# Editing a minibinder against a Burkholderia metallo-endopeptidase domain protein

A proline in a surface loop is the landmark of this binding site, with side chains from several parts of the starting binder gathered around its ring. It belongs to a lysine-specific metallo-endopeptidase domain-containing protein from Burkholderia.

The target sequence, which may be one domain of the protein, is: MMSLWSVPMNASPQLDVSLDEPPICPNMTDSAFRKRMLELRDEAVEITVQRRRELMRWNPATEARVVEWFGSANMDTRRKLTTGLDALARIMARLDPRNFVRVGSDADRATECLPNMENVDIEVAHVCRPDTATHTIAINLPFCSLPERSAGSLSSQQLTIVHGCAHFADTFDAGDHPAAYGRRACAQFAKRYPSMAIGNADNIAWFILAR

The starting design, a minibinder of 64 residues, is: MRRLTPEEAEFVREVLDDDDLLAIAAESGARPIGYSEPAASGDSTPEDRERRRAYLIEALRASE

Backbone model:
């Protein structure tokens, strides 16, 4: 009689990712981490959809928010945000647990970009901008210490997910200005250089998530 | 670190030349160079500002 032995082979989907590699974050299992990422992602999708809905209504509060994060509120800015937020919400909504990977893992190496191993102790995450096939988000160790959600001027895991996804060529195709990370730095960047702020991933992420 | 356009480099120089802008830039919680927590009140410390200054100088050097 053996039936119990054959039952253990109903392994969970997480088993094939976690067992042969270090965990993505040392303070939790990859299964718990990825579940947390999808929870943060679901909330971010809802907020992104709400921001797009506000752009369609275009009331004075929405105009003021666009000026705050992008420096101008003209029709081109409204159109780019509306199109980009729609794409961003759709791409984030289709992320699954396997899109969140450890930097330097096999999945990170499988994108068309080389992993950024020179900044793993500095950057919180990275993505391959042209990777519209897998939308892989490579997680660095400093990400693990971020709060889950932003409060005030603090960055967060949720902000990093939105920021990373804004880089993909099929969302905003956004870049990064080295002096424009953080809530207040992004607002100053928008005030001084509106023409560049719309292309800065952190400006887009704060526009979505800032309360 | 990638090359900056002339317009991007101009803003980096503005931040390096303005202690208030540098203090604000140093408050970042999410960074391309990694994570450090802002000051408890959201204000950067002198150490945070010097770290950000060094990072921005390196960005200019890499763009040249």

Every structure and outcome here is computed from a structural model, so the effects are probable but have not been confirmed by measurement.

At the start, binder residues L4, Y55, L56 and A59 surround the target proline, P178. The binder's first helix lies against target H177, F189, R192, Y193 and M196, its second meets R184, A185 and Q188, and the long loop that follows reaches Y181, I122 and V124. Each trial edits the binder and is compared with the baseline, the best design up to that point.

## Trial 1: V to R at position 12, R to K at position 31

With these two edits, the design ranks worse. In the baseline, helical V12 grazes target H177 and P178, while loop residue R31 brushes I122, V124 and Y181. The edited binder cannot be placed reliably, and these faint contacts do not reveal which edit is responsible.

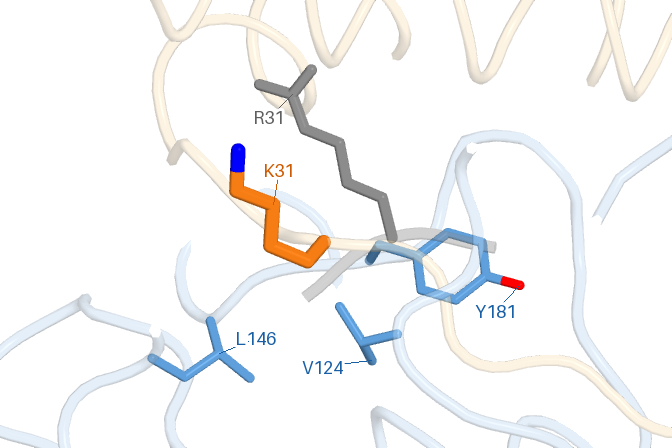
R to K at position 31, with the old side chain gray, the new one orange, and target V124, L146 and Y181 blue. Throughout, dashed lines are the polar contacts of just the one model drawn; only those that persist from model to model count as bonds in the text.

## Trial 2: L to A at position 21

Alanine here leaves predicted binding about the same, and the baseline stands. L21, in the second helix, rests against target Q188, which alanine hardly reaches. The binder shifts, so that E7 replaces E14 in packing against target Y193 and S28 loses its packing with Y181. The bulk of leucine appears dispensable.

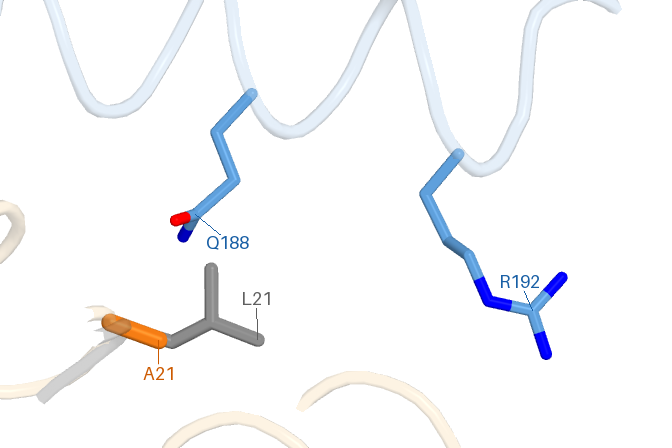
L to A at position 21, with target Q188 and R192.

## Trial 3: L to A at position 4, E to M at 7, E to S at 10, P to I at 32

The modelled interaction gets weaker under this combination. Beforehand, binder L4 lies against target P178, E7 against M196 and P32 against Y181, while E10 only skims Y193. Afterwards the binder has no dependable placement, and the loss cannot be assigned to a single edit.

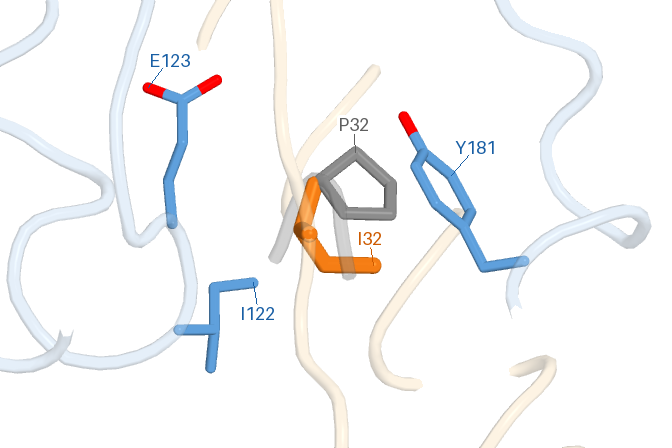
P to I at position 32, with target I122, E123 and Y181.

## Trial 4: L to P at position 4

The proline variant is predicted to bind worse. L4, in the opening loop, makes a nonpolar contact with target P178, whereas the variant's position on the target is uncertain. Proline is shorter and restricts the backbone, and either property could spoil that fit.

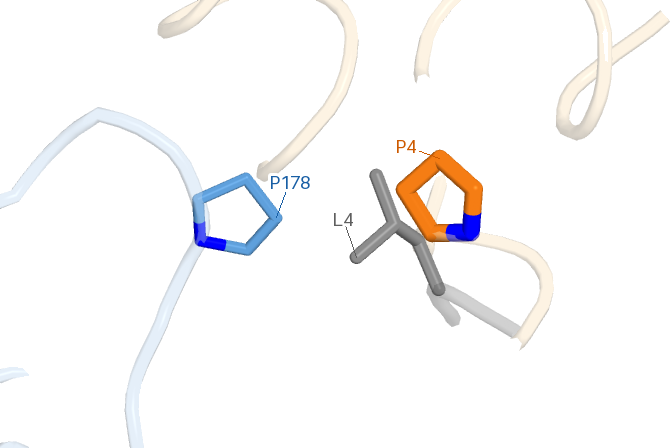
L to P at position 4, with target P178.

## Trial 5: L to F at position 21

Phenylalanine ranks about level with the baseline and is not retained. Its ring lies against target Q188, as leucine does. Since neither a smaller nor a larger side chain makes much difference, this position seems tolerant of size.

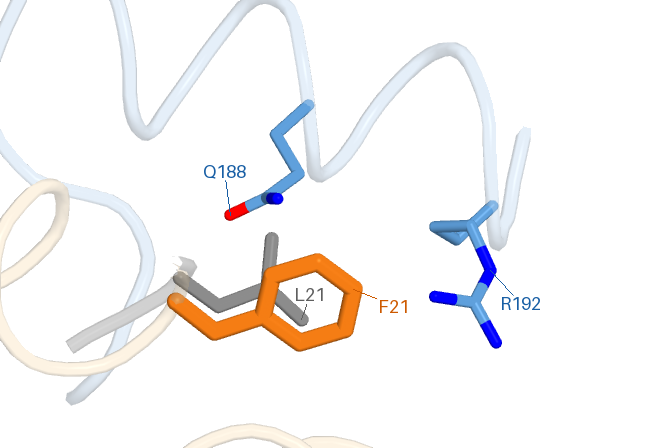
L to F at position 21, with target Q188 and R192.

## Trial 6: R to L at position 2, E to S at position 27

Predicted binding is weaker with this pair. Binder R2 hydrogen-bonds to the backbone of target D176, and E27, in the second helix, forms a salt bridge with target R184. The edited complex is too uncertain to read, but leucine's side chain cannot donate a hydrogen bond and serine has no charge, so either loss may matter.

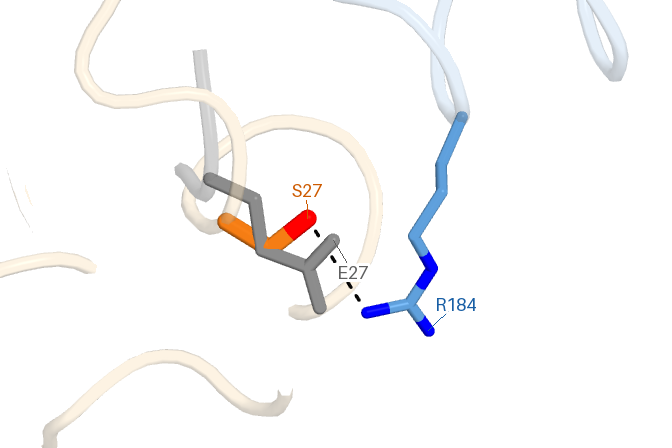
E to S at position 27, with target R184.

## Trial 7: E to Q at position 8

The modelled interface deteriorates with glutamine. E8, in the first helix, fits against target H177 and M196 and makes a backbone hydrogen bond with H177. No trustworthy arrangement emerges for Q8. Because glutamine keeps nearly the same shape, the negative charge probably contributes, although the contacts do not show how.

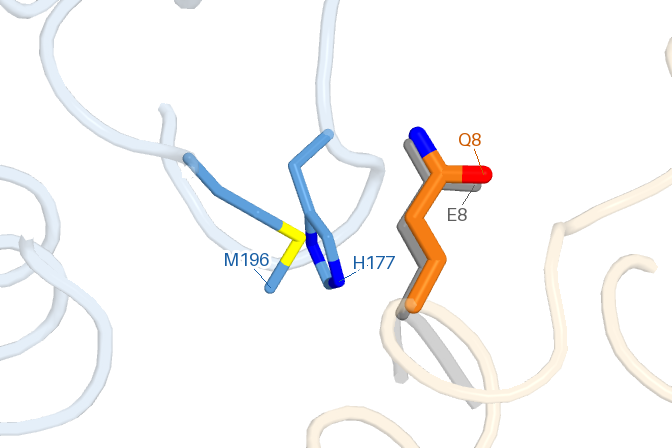
E to Q at position 8, with target H177 and M196.

## Trial 8: L to E at position 56

Glutamate at this position ranks worse. L56 extends from the third helix to cover target P178 and A179, and without it the binder is not reliably placed. A likely reason is that these nonpolar side chains cannot compensate a carboxylate for the water it would give up.

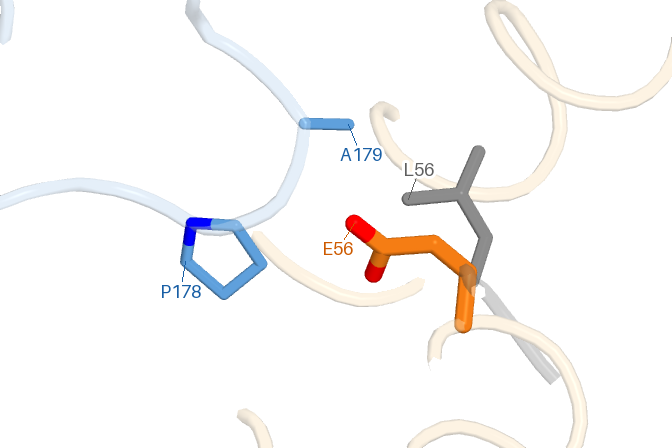
L to E at position 56, with target P178 and A179.

## Trial 9: R to L at position 31

The leucine variant ranks better and becomes the baseline. Where R31 only brushes target I122, V124 and Y181, L31 settles against I122. Elsewhere, binder E7 gains packing with target Y193. A branched hydrocarbon plausibly suits the largely nonpolar patch around I122 better than a long, charged side chain.

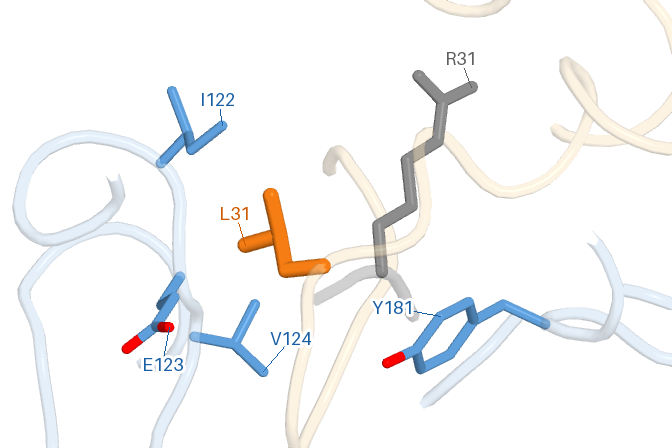
R to L at position 31, with target I122, E123, V124 and Y181.

## Trial 10: E to H at position 10, F to I at 11, E to R at 27, A to P at 30

This design is predicted to bind far worse. In the baseline, binder F11 nestles among target H177, A179, F189, R192 and Y193, while E10 meets Y193, E27 pairs with R184 and A30 lies against Y181. The new contacts cannot be determined. Isoleucine may fill the pocket less fully than an aromatic ring, R27 may repel target R184, and proline may strain the loop, but these effects are not separated.

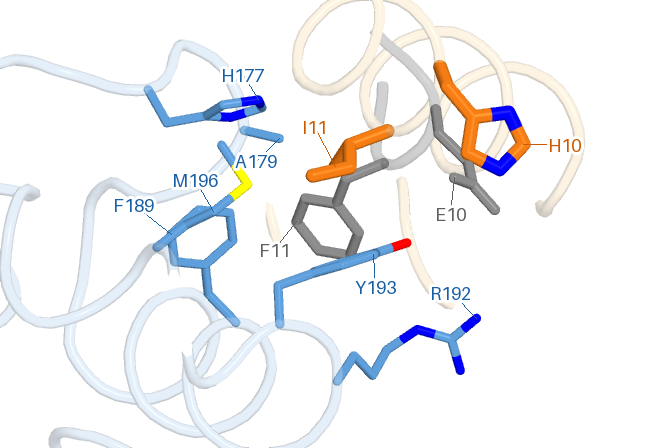
F to I at position 11 and E to H at position 10, with target H177, A179, F189, R192, Y193 and M196.

## Trial 11: E to V at position 7, E to N at position 14

Together, these edits make predicted binding far weaker. Binder E7 lies against target Y193 and M196 and hydrogen-bonds to S195. E14 forms a salt bridge with target R192 and both touches and hydrogen-bonds to Y193. The variant has no well-defined placement. Removing both acids from the first helix probably disrupts this polar network, though each edit's share is unknown.

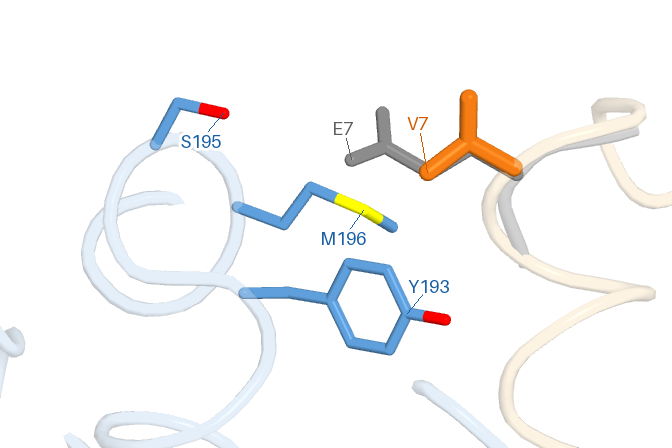
E to V at position 7, with target Y193, S195 and M196.

## Trial 12: E to D at position 7, Y to D at position 35

The design with both aspartates ranks worse. Binder D7 still meets target M196 but lacks glutamate's contacts with Y193 and S195. In the loop, Y35 grazes target V124, L146 and S155, whereas D35 finds no lasting partner. The binder also shifts, bringing P32 against target I122 and costing F11 its packing with R192. The shorter reach of D7, the missing ring at 35, or both could be responsible.

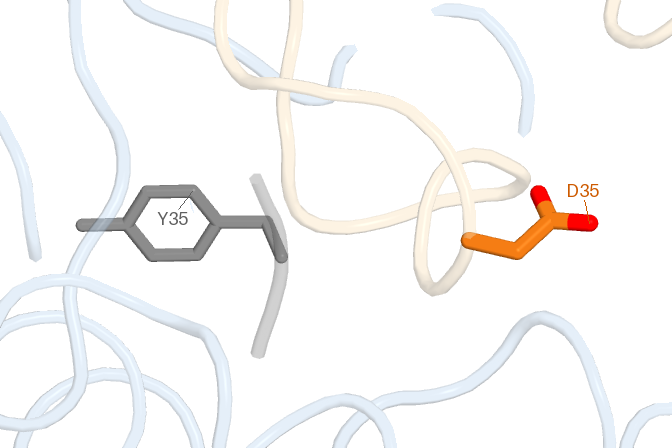
Y to D at position 35, with the old binder laid onto the new pose and no target residue near enough to draw.

## Trial 13: E to D at position 14, A to L at position 39

The modelled interface improves, and both edits are carried forward. Binder D14 keeps the salt bridge with target R192 and the hydrogen bond to Y193, while giving up packing against that ring. L39 just reaches target L154, where alanine has no regular contact, and binder I24 gains packing with Q188. A shorter acid can evidently serve at position 14, but neither edit can be credited alone.

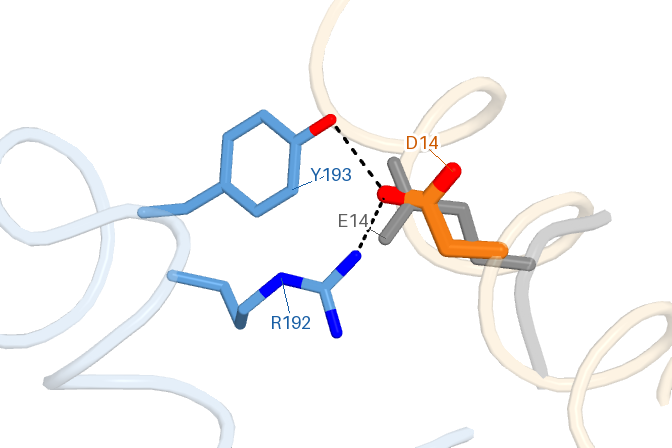
E to D at position 14, with target R192 and Y193.

## Trial 14: E to I at position 37

With isoleucine, the modelled interaction gets stronger, and the edit joins the baseline. Loop residue E37 skims target S145 and L146, yet I37 has no consistent partner. As the binder shifts, I24 loses its packing with target Q188, and Y35 with T160 and H163. The contacts do not explain the gain.

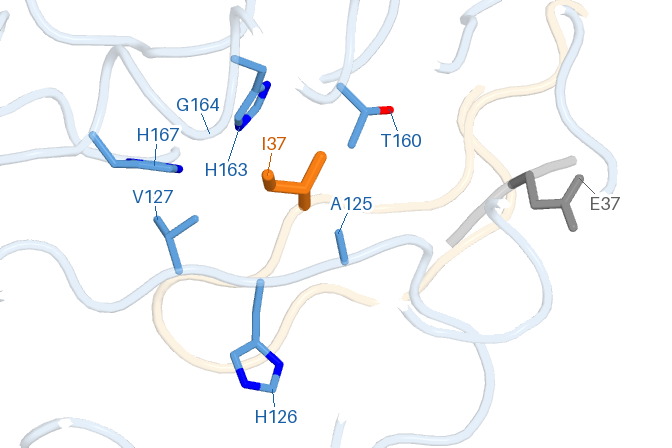
E to I at position 37, with the old binder laid onto the new pose, beside target A125, H126, V127, T160, H163, G164 and H167.

## Trial 15: D to E at position 43

The longer acid ranks worse and is dropped. Neither D43 nor E43, in the binder's loop, holds a contact with the target, so the interface offers no direct explanation.

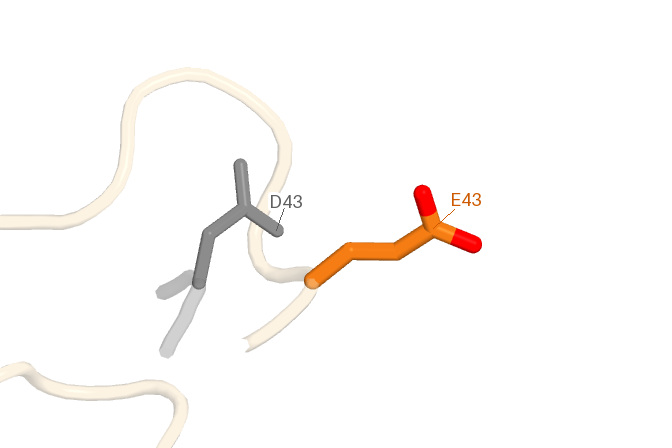
D to E at position 43, with no target residue near enough to draw.

## Trial 16: I to E at position 57

Predicted binding is essentially unchanged by this glutamate, and the baseline stays. Neither I57 nor E57, in the third helix, engages the target steadily. That probably explains why a charge is tolerated here but not at neighbouring position 56.

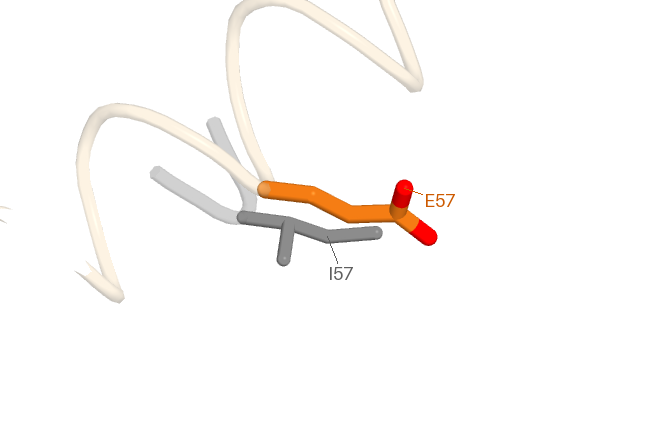
I to E at position 57, with no target residue near enough to draw.

## Trial 17: E to A at position 10, I to D at 33, Y to D at 35, S to T at 41

This combination is predicted to bind better, and all four edits are kept. Binder A10 preserves the packing with target Y193, and T41, like serine, only grazes L154. D33 rests against target N116, whereas I33 brushes E118 and N119. Y35 has no stable partner in the baseline, but D35 lies against target V127 and H167, forms a salt bridge with R129 and hydrogen-bonds to its backbone, despite the like charge of D176 nearby. Binder S36 and I37 gain packing with target E123 and V124 respectively, and R52 gains a hydrogen bond to the backbone of P178.

The same aspartate at position 35 finds no partner in trial 12, so its value probably depends on the surrounding loop. The gain belongs to the edits as a group.

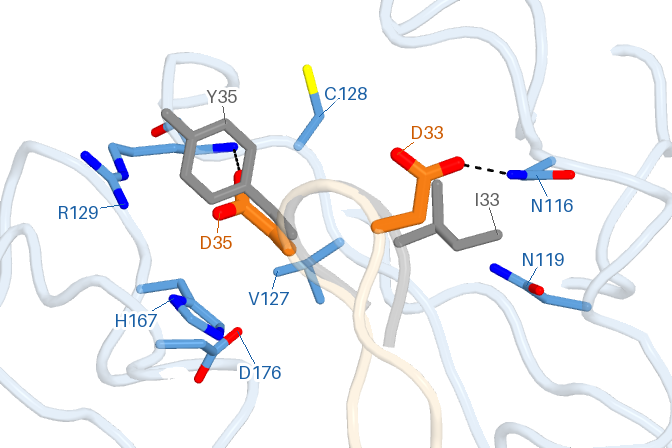
Y to D at position 35 and I to D at position 33, with target N116, N119, V127, C128, R129, H167 and D176.

## The accumulated edits and the target's preferences

The design from trial 17 is the best overall and ranks far better than the start. It carries A10, D14, L31, D33, D35, I37, L39 and T41, and its interface is predicted with confidence.

Its sequence is: MRRLTPEEAAFVRDVLDDDDLLAIAAESGALPDGDSIPLATGDSTPEDRERRRAYLIEALRASE

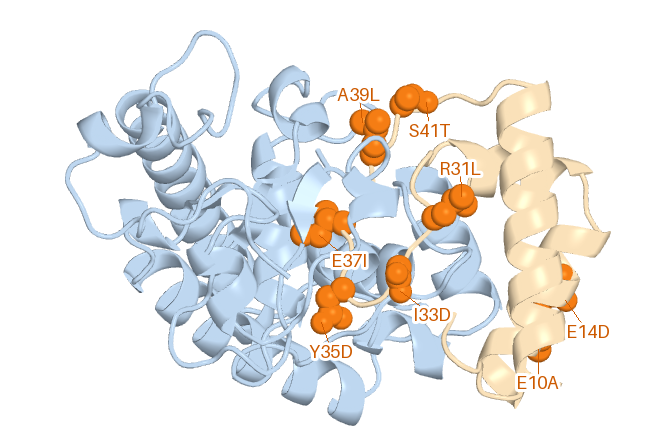
The whole final complex, with the target pale blue, the binder pale orange and the side chains that differ from the start as orange spheres.

The predictions favor nonpolar side chains at binder positions 4 and 56, against target P178, and glutamate at position 8, beside H177 and M196. They also favor keeping aromatic F11 in its pocket, E7 against target M196, an acid at 14 by R192 and Y193, and E27 opposite R184, although that evidence comes from combined edits. In the final model, binder D14 touches and hydrogen-bonds to target Y193 without the earlier salt bridge. Positions 21 and 57 tolerate the replacements tried.

In the binder's long loop, single edits support hydrophobic side chains at 31 and 37. In the final model, L31 meets target I122, while I37 forms backbone hydrogen bonds with V124 and A125 and lies against them, T160 and H163. An acid at 35 appears suitable when the loop brings it to target R129.

The predictions argue against proline at binder position 4, a negative charge at 56 and neutralizing position 8. The largest predicted losses come from combinations that strip the acids from positions 7 and 14, or that include replacing F11 and reversing the charge at 27.